# Fitting an antibody to a Kribbella protein

How can one binder suit a surface where hydrophobic side chains, exposed loop backbone and charges of both signs lie close together? Covering nonpolar groups is generally favorable, but polar groups buried alongside them need partners to make up for lost water. Here an antibody Fv meets that problem on a polyketide cyclase/dehydrase/lipid transport protein from Kribbella.

Target sequence: MAVADVSFARVVPFLTAERAAVVLGVDQANPAGVVVEADPGHRTVGMHGQYWYRGDYSFAEHPGGTLVTYRITNISGQPDALIKVWQRKVLRRQQQDVEAFAAALPEPNQLGWSVR

Starting antibody: VH: QVQLVQSGGEVKKPGASVKVSCKASGYGFIMVSISWVRQAPGQGLEWMGWILMHNGETNYEQKFQGRVTMTTDTSTGTAYMELRSLTSDDTAVYYCARSNVDYDPPGPIHILDVWGQGTTVTVSS VL: DIQLTQSPDSLAVSLGERATINCKSSQSLYDPFPKKNFLAWYQQKPGQPPKLLIYWASDRYSGVPDRFSGSGSGTDFTLTISSLQAEDVAVYYCQQYYTELLTFGGGTKVDIK

The predicted pose of the binder on its target:
């Protein structure tokens, strides 16, 4: 979890696949096959690869701004035991990833992302 | 459109260091890696290492371990590659190249779809 | 480290004829979970940076003409130019991304006969 220095009300209008892709740096037709999606009704934006990996960022009100939660899910249909080495690598980075996402939300920067 | 713009060419003496910059523009970098690839005159492509832009995690080719340092400045979206203890064998064009990073097996995927224009480094006595 | 060996080192092909470039890996680049081969092909023209042509062994990158095709699996891969054009004079490199330590093949120079 991480807290972004921007109010929740200012984040909600920007919960789109297009805006999330900009923050993540994901090109629409990237060769790696990463897909970015948004569910504004559940206040989430997420991405997935083509095999096992799905990551979802969820947003909620917090006294310090916006609480950002990051959940990683196995979508391969295969048991976790078959992918645990790769899954463990991603879980090691989970906190750094949520902190990087939360830090990117309040910055009006050269990347064109702003929720202020 | 993602663009990678590199710093200008440099002439160095043996024993010096060089630091090449690579500025990414247009998009964020949470799911982005930058690889550094060099090419000596008349030679092929030689991968030096990659850096994950958001957290600075690196992976260097063994040949360069101890001589190379790759860093990032997340406030400007800039990656840097510093190569120390230069010799004439380090004369090359140095490229930065970008990949979206996917964490599917067997690990982070690095497909270099955007390349910088290259930076010529000449090491001469 | 995964070694990539390209053959031939150079080749001359008449305009409109087929060019075939081979890349052999020291170990399999295939993974059955994604059912994919972790190989890319790049084109580099004189004085230019490399450009991505093919990824996943056979997928054509955006804007790449359909005369370029990739094939192969496991350890043996082929880039084919079905009808060589003058603008295809370049050096072609294979590259593996199966491990986190990326490697390139030695390159194949394609010229017009």
């Amino acid at each position: 979890m991480a807290v972004a220095d921007v109010s929740f009300a200012r984040v909600v209008p920007f919960l789109t696949a297009e805006r999330a892709a900009v923050v993540l740096g994901v090109d629409q037709a990237n060769p790696a096959g990463v897909v970015v999606e948004a569910d504004p009704g559940h206040r989430t934006v997420g991405m997935h690869g083509q095999y096992w990996y799905r990551g979802d960022y969820s947003f909620a009100e917090h006294p310090g701004g916006t609480l950002v939660t990051y959940r990683i899910t196995n979508i391969s249909g295969q048991p976790d035991a078959l992918i645990k080495v790769w899954q463990r690598k991603v879980l090691r980075r989970q906190q750094q990833d949520v902190e990087a996402f939360a830090a990117a939300l309040p910055e009006p920067n050269q990347l064109g992302w702003s929720v202020r | 459109q993602v663009q990678l713009v590199q710093s200008g060419g440099e002439v160095k003496k043996p024993g010096a260091s060089v630091k090449v910059s690579c500025k990414a523009s247009g998009y964020g970098f949470i799911m982005v890696s930058i690889s550094w690839v060099r090419q000596a005159p008349g030679q092929g492509l030689e991968w030096m290492g990659w850096i994950l832009m958001h957290n600075g995690e690196t992976n260097y080719e063994q040949k360069f371990q101890g001589r190379v340092t790759m860093t990032t400045d997340t406030s400007t979206g800039t990656a840097y590659m510093e190569l120390r203890s230069l010799t004439s064998d380090d004369t090359a064009v140095y490229y930065c190249a970008r990949s979206n990073v996917d964490y599917d097996p067997p690990g982070p995927i690095h497909i270099l779809d955007v390349w910088g224009q290259g930076t010529t480094v000449t090491v001469s006595s | 480290d995964i070694q990539l060996t390209q053959s031939p080192d150079s080749l001359a092909v008449s305009l409109g004829e087929r060019a075939t470039i081979n890349c052999k890996s020291s170990q399999s680049l295939y993974d059955p979970f994604p059912k994919k081969n972790f190989l890319a092909w790049y084109q580099q023209k004189p004085g230019q940076p490399p450009k991505l042509l093919i990824y996943w062994a056979s997928d054509r990158y955006s804007g790449v003409p359909d005369r370029f095709s990739g094939s192969g699996s496991g350890t043996d891969f082929t880039l084919t130019i079905s009808s060589l054009q003058a603008e295809d004079v370049a050096v072609y490199y294979c590259q593996q991304y199966y491990t986190e330590l990326l490697t390139f093949g030695g390159g194949t120079k394609v010229d017009i006969k």

Every structure and outcome here is computed, so treat each as a plausible estimate and not a measurement. Numbering runs sequentially along each chain, without a standard antibody scheme. Antibody residues are marked heavy or light, and all others belong to the target.

## Heavy CDR1 and its surroundings

What happens with asparagine in place of heavy Ile30 and tryptophan in place of light Tyr55?

The pair is predicted to destabilize the complex greatly, so the starting design remains the current lead. Heavy Ile30 rests among Val23, Leu24, Ala100 and Phe101 and shares a backbone hydrogen bond with Leu24, while light Tyr55, in the framework, lies against Pro31. The variant cannot be placed reliably. An amide plausibly suits the hydrophobic patch poorly, though the larger light-chain ring could also be responsible.

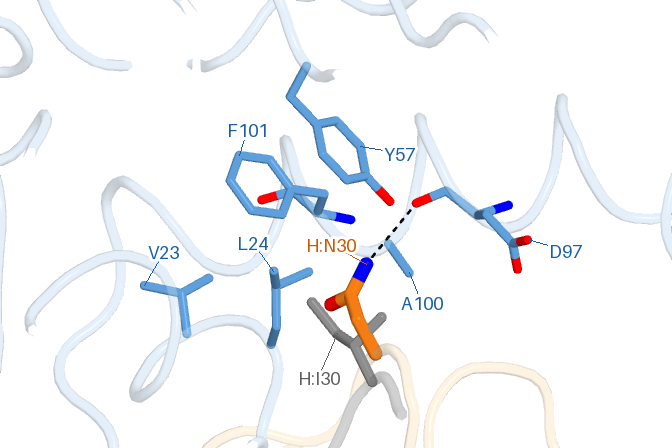
Asparagine (orange) in place of heavy Ile30 (gray), with target residues including Val23, Leu24, Ala100 and Phe101 (blue). These views use one predicted model apiece and draw its polar contacts as dashes; the text counts only contacts that most of the models share.

How does the complex respond to glutamate in place of heavy Tyr27 and tyrosine in place of heavy Asp113?

These replacements are predicted to stabilize it, and both enter the current lead. Heavy Glu27 keeps the old contact with Val22, gives up Gly25 and forms a salt bridge with Arg19. In CDR3, heavy Asp113 sits near the similarly negative Asp27, whereas tyrosine lies against that residue and still touches Pro31. Heavy CDR1 also gains backbone hydrogen bonds to Val23 and Gly25. Better charge matching at either site may explain the gain.

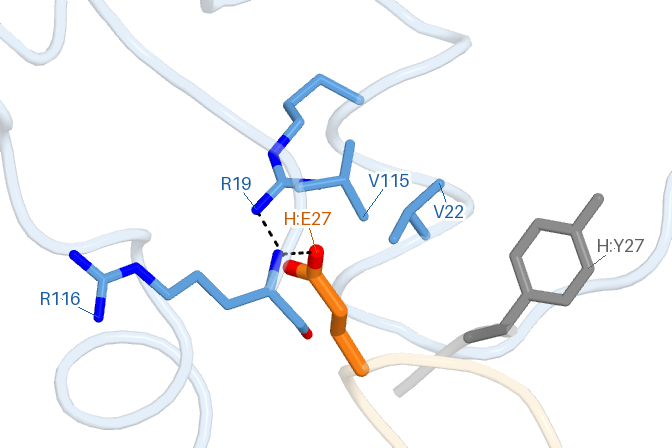
Glutamate in place of heavy Tyr27 near target Arg19 and Val22, with the old binder laid onto the new pose.

What follows from isoleucine in place of heavy Phe29, lysine in place of heavy Ile30 and isoleucine in place of heavy Met31?

A large destabilization is predicted, and none is kept. The original three residues pair their backbone with Val23 and Leu24, and heavy Met31 reaches Leu24, Val26, Val34 and Met47. No trustworthy arrangement emerges for the variant. A charge facing Ala100 and Phe101 is a likely cost, and the branched neighbors may distort the loop.

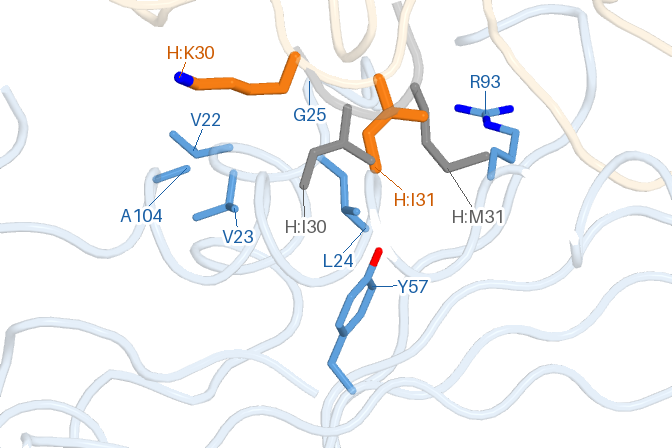
Lysine in place of heavy Ile30 and isoleucine in place of heavy Met31, laid onto the earlier pose near target Val23, Leu24 and Arg93.

## Heavy CDR3 and the neighboring loops

What is the effect of tryptophan in place of heavy Leu52 and arginine in place of heavy Tyr103?

This variant is predicted to destabilize the complex and is set aside. In CDR2, tryptophan lies against Arg93, which leucine only grazes. In CDR3, arginine preserves the backbone bond to Trp52 and contacts with Tyr53 and Val90, but trades tyrosine's hydrogen bond to Arg93 for a positive charge beside it. That repulsion probably outweighs any added packing.

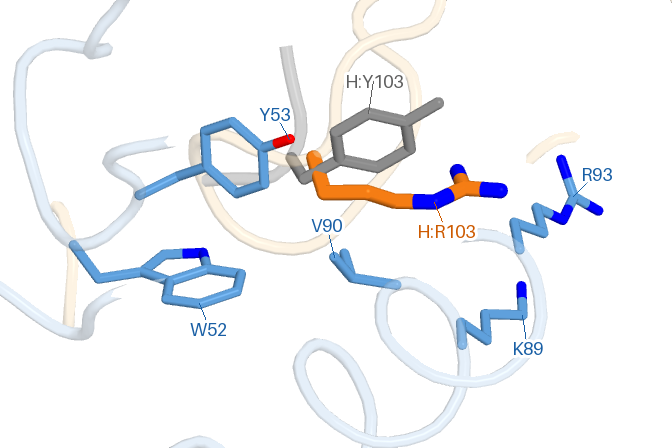
Arginine in place of heavy Tyr103, with target Trp52, Tyr53, Val90 and Arg93.

How does a variant fare with leucine in place of heavy Val32 and methionine in place of heavy Asp102?

It is predicted to destabilize the complex severely, leaving the current lead unchanged. Methionine keeps aspartate's contact with Val34 and adds Tyr53. Leucine, however, loses valine's contact with Gly25 and only brushes Leu24, and heavy CDR1 loses backbone bonds to Val23 and Gly25. The loop may be displaced, though neither replacement is tested alone.

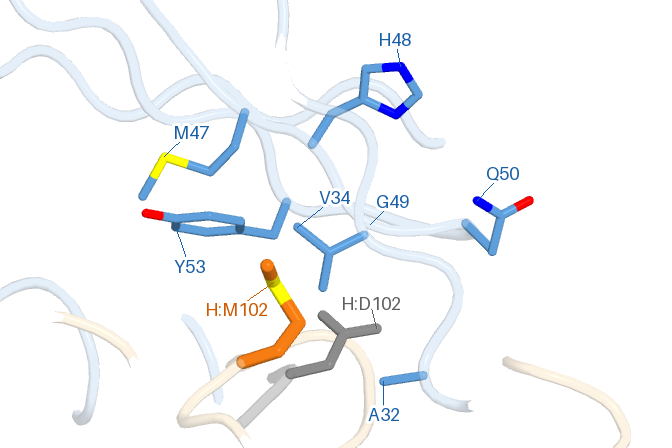
Methionine in place of heavy Asp102, with target Val34, Met47 and Tyr53.

## The surface around target Leu24 and Asp97

What comes of leucine in place of heavy Met31 and tryptophan in place of heavy His54?

Together they are predicted to destabilize the complex, and both are dropped. Leucine retains Leu24, Val26 and Met47 but misses Val34. In CDR2, histidine hydrogen bonds to both Arg93 and Asp97, while tryptophan keeps only the Asp97 bond and adds contact with Ala100. Shorter reach or the lost polar partner could account for the decline.

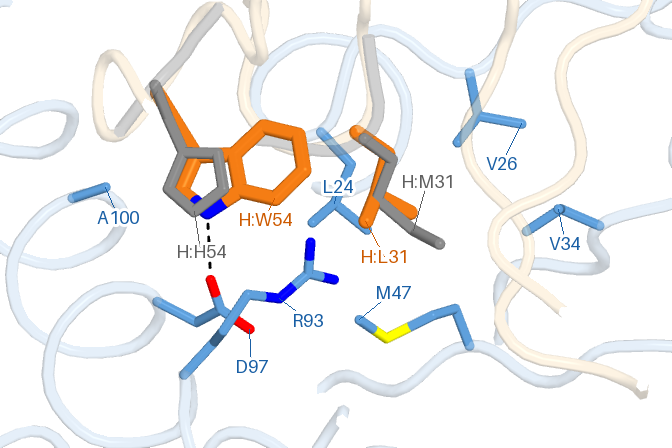
Leucine in place of heavy Met31 and tryptophan in place of heavy His54, with target Leu24, Val34, Met47, Arg93 and Asp97.

What about tryptophan in place of heavy Met31, valine in place of heavy Ile111 and lysine in place of light Tyr61?

The prediction is a strongly destabilized complex, so the current lead stands. Tryptophan keeps Leu24 and Met47 but exchanges Val26 and Val34 for Tyr53 and Tyr70. Heavy Ile111 and light Tyr61 both lie against Pro31, and neither replacement holds a lasting target contact. Uncovering that proline may matter as much as the bulk added to heavy CDR1.

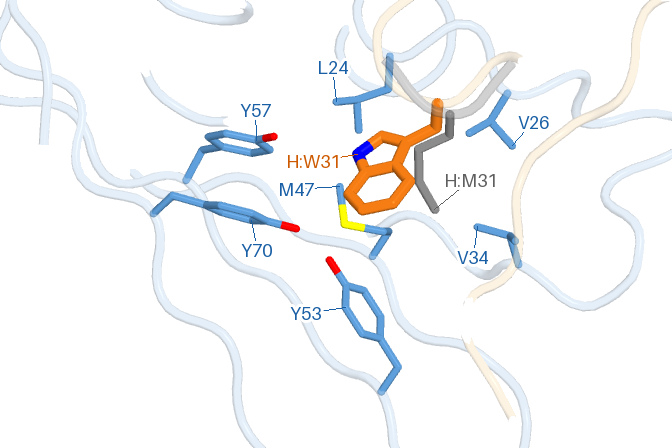
Tryptophan in place of heavy Met31, with target Leu24, Met47, Tyr53 and Tyr70.

What results from valine in place of heavy Ile30 and threonine in place of heavy Tyr113?

Predicted stability is about the same, and the variant is not adopted. Valine still meets Leu24 and Phe101, though it loses Ala100 and a backbone bond to Arg93. Threonine keeps Pro31 and lets go of Asp27. New hydrogen bonds from heavy Asn55 to Gln96 and Asp97 may compensate. It may also help that valine remains hydrophobic and threonine brings no charge toward Asp27.

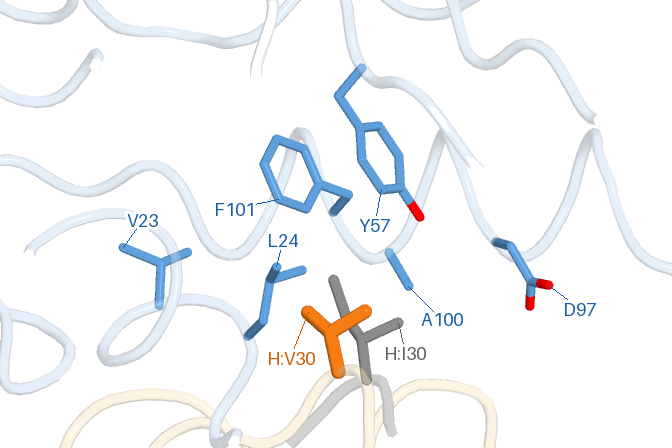
Valine in place of heavy Ile30, with target Leu24, Ala100 and Phe101.

How does serine in place of heavy Phe29 combine with tryptophan in place of heavy His54?

The combination is predicted to destabilize the complex greatly and is discarded. Serine loses the backbone bond to Val23 and merely skims Leu24 and Gly25, while the bond from heavy Gly28 to Gly25 disappears. Tryptophan again forfeits the Arg93 bond. Since the earlier variant with this tryptophan suffers less, heavy Phe29 may help hold its loop in shape.

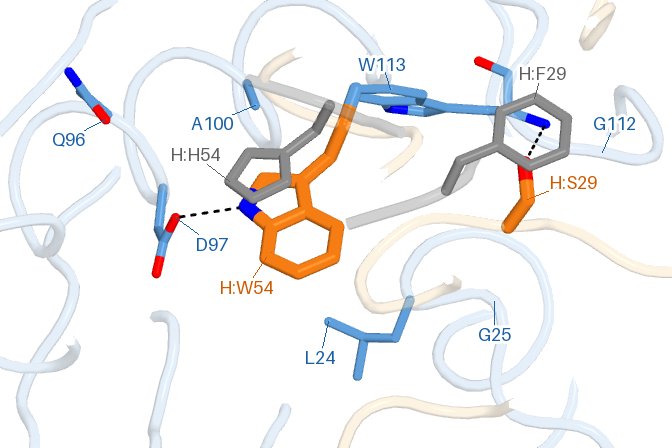
Serine in place of heavy Phe29 and tryptophan in place of heavy His54, with target Leu24, Gly25, Asp97 and Ala100.

## Target Arg93 and the nearby loops

What happens with aspartate in place of heavy Leu52, glutamine in place of heavy Asn100 and leucine in place of light Phe33?

The trio is predicted to stabilize the complex, and this variant becomes the current lead. Aspartate turns a glancing contact with Arg93 into a salt bridge. The longer glutamine, in CDR3, loses a hydrogen bond to the Asp27 backbone but extends to Ala32 and Val34. Light Leu33, in CDR1, keeps Tyr51 and adds Trp86. Any of these may contribute, and the gain comes despite heavy CDR1 losing backbone bonds to Val23 and Gly25.

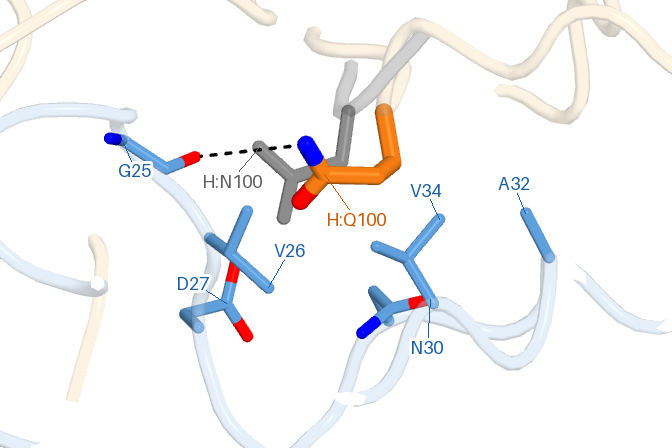
Glutamine in place of heavy Asn100, with target Gly25, Asp27, Ala32 and Val34.

What is the effect of glutamate in place of heavy Asp52 and phenylalanine in place of heavy Tyr103?

Essentially no change in stability is predicted, so the current lead stays. Glutamate forms salt bridges with Lys89 as well as Arg93. Phenylalanine, lacking a hydroxyl, loses the hydrogen bond to Arg93 but preserves the ring's contacts with Trp52, Tyr53, Val90 and Arg93. The changes may cancel, or both may matter little.

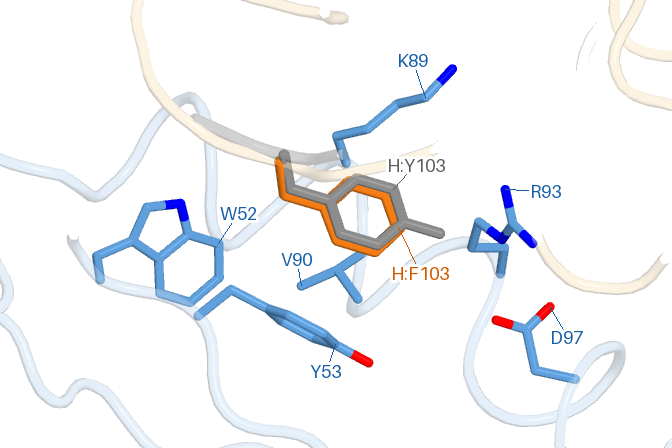
Phenylalanine in place of heavy Tyr103, with target Trp52, Tyr53, Val90 and Arg93.

And what of phenylalanine in place of both heavy Asp52 and heavy Tyr103?

This pairing is predicted to stabilize the complex, and both replacements are carried forward. Heavy Phe52 lies against Arg93 instead of forming a salt bridge. Heavy Phe103 touches Tyr53, Lys89, Val90 and Arg93, and the heavy Gly107 backbone gains a bond to Lys89. Only heavy position 52 distinguishes this variant from the preceding one, so phenylalanine outperforms glutamate in this setting. Perhaps a ring against arginine avoids the cost of stripping water from a carboxylate.

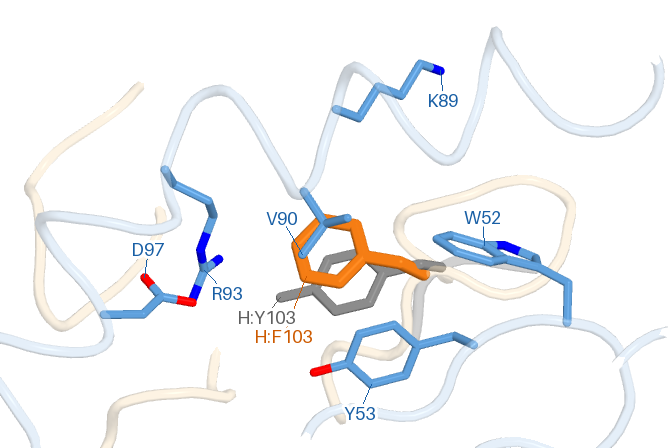
Phenylalanine in place of heavy Tyr103, with target Tyr53, Lys89, Val90 and Arg93.

## The target loop around Asp27

How does the complex respond to tyrosine in place of heavy Glu27 and asparagine in place of heavy Gln100?

Restoring these starting residues is predicted to destabilize it, and neither is retained. Heavy Glu27 touches Val22 in the current lead, now without its salt bridge, while tyrosine meets Leu111 instead. Asparagine regains hydrogen bonds to the Gly25 and Asp27 backbone but loses Val34, and heavy Phe52 parts from Arg93. The recovered bonds apparently do not repay the lost packing.

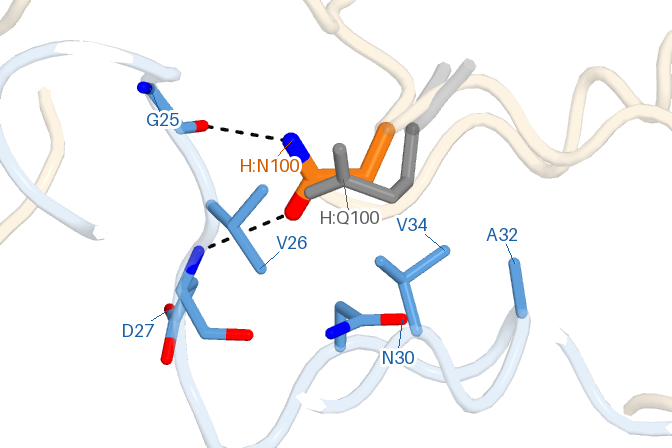
Asparagine in place of heavy Gln100, with target Gly25, Asp27, Asn30 and Val34.

What follows from leucine in place of heavy Glu27 and isoleucine in place of heavy Tyr113?

A sharp destabilization is predicted, and the current lead is kept. Leucine adds Gly25 and Asp27 to the Val22 contact. Heavy Tyr113 hydrogen bonds to Asp27 and spreads over Ala29, Asn30 and Pro31, whereas isoleucine retains only Pro31. Heavy Gln100 also loses Asn30 and Val34. Reduced coverage of this loop may be costly, but threonine is tolerated at heavy position 113 in an earlier setting, so losing the ring is not a complete explanation.

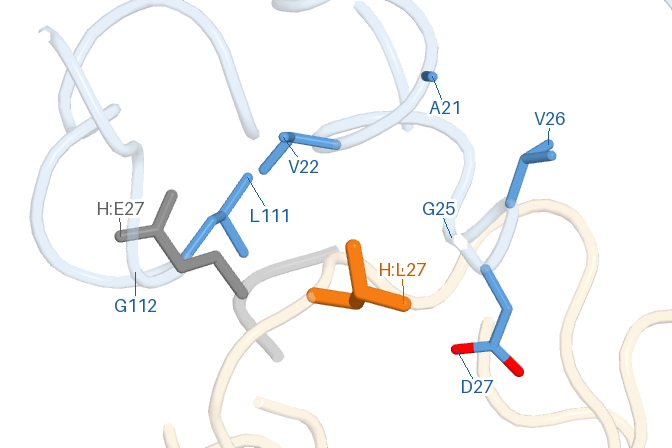
Leucine in place of heavy Glu27, with target Val22, Gly25 and Asp27.

## The whole interface

The best design carries heavy Glu27, Phe52, Gln100, Phe103 and Tyr113 together with light Leu33. It is predicted to form a far more stable complex than the starting antibody, with a confidently modelled interface.

Its sequence: VH: QVQLVQSGGEVKKPGASVKVSCKASGEGFIMVSISWVRQAPGQGLEWMGWIFMHNGETNYEQKFQGRVTMTTDTSTGTAYMELRSLTSDDTAVYYCARSQVDFDPPGPIHILYVWGQGTTVTVSS VL: DIQLTQSPDSLAVSLGERATINCKSSQSLYDPLPKKNFLAWYQQKPGQPPKLLIYWASDRYSGVPDRFSGSGSGTDFTLTISSLQAEDVAVYYCQQYYTELLTFGGGTKVDIK

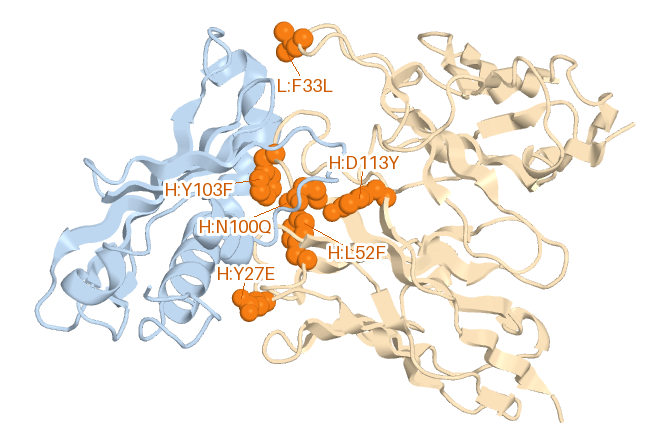
The final complex, with the target pale blue, the binder pale orange and side chains that differ from the start as orange spheres.

The predictions favor a heavy CDR1 that pairs its backbone with Leu24 and offers hydrophobic side chains: isoleucine or valine at heavy position 30 toward Phe101, and flexible methionine at heavy position 31 toward Met47. Around Arg93 they favor the neutral rings of heavy Phe52 and heavy Phe103, with heavy His54 bonding to both Arg93 and Asp97. Heavy Asp104, never varied, supplies hydrogen bonds to the backbone from Gln50 to Tyr53, and nonpolar light Leu33 meets Tyr51 and Trp86.

Along the loop from Val26 to Val34, the predictions favor broad coverage by heavy Gln100 and heavy Tyr113, with heavy Arg98 pairing with Asp27 and with heavy Ile111, light Tyr55 and light Tyr61 surrounding Pro31. They argue against like charges beside Asp27 or Arg93, polar side chains at heavy positions 29 and 30, tryptophan at heavy position 54 and uncovering Pro31. Because the replacements come in groups, most of these single-position preferences remain inferences.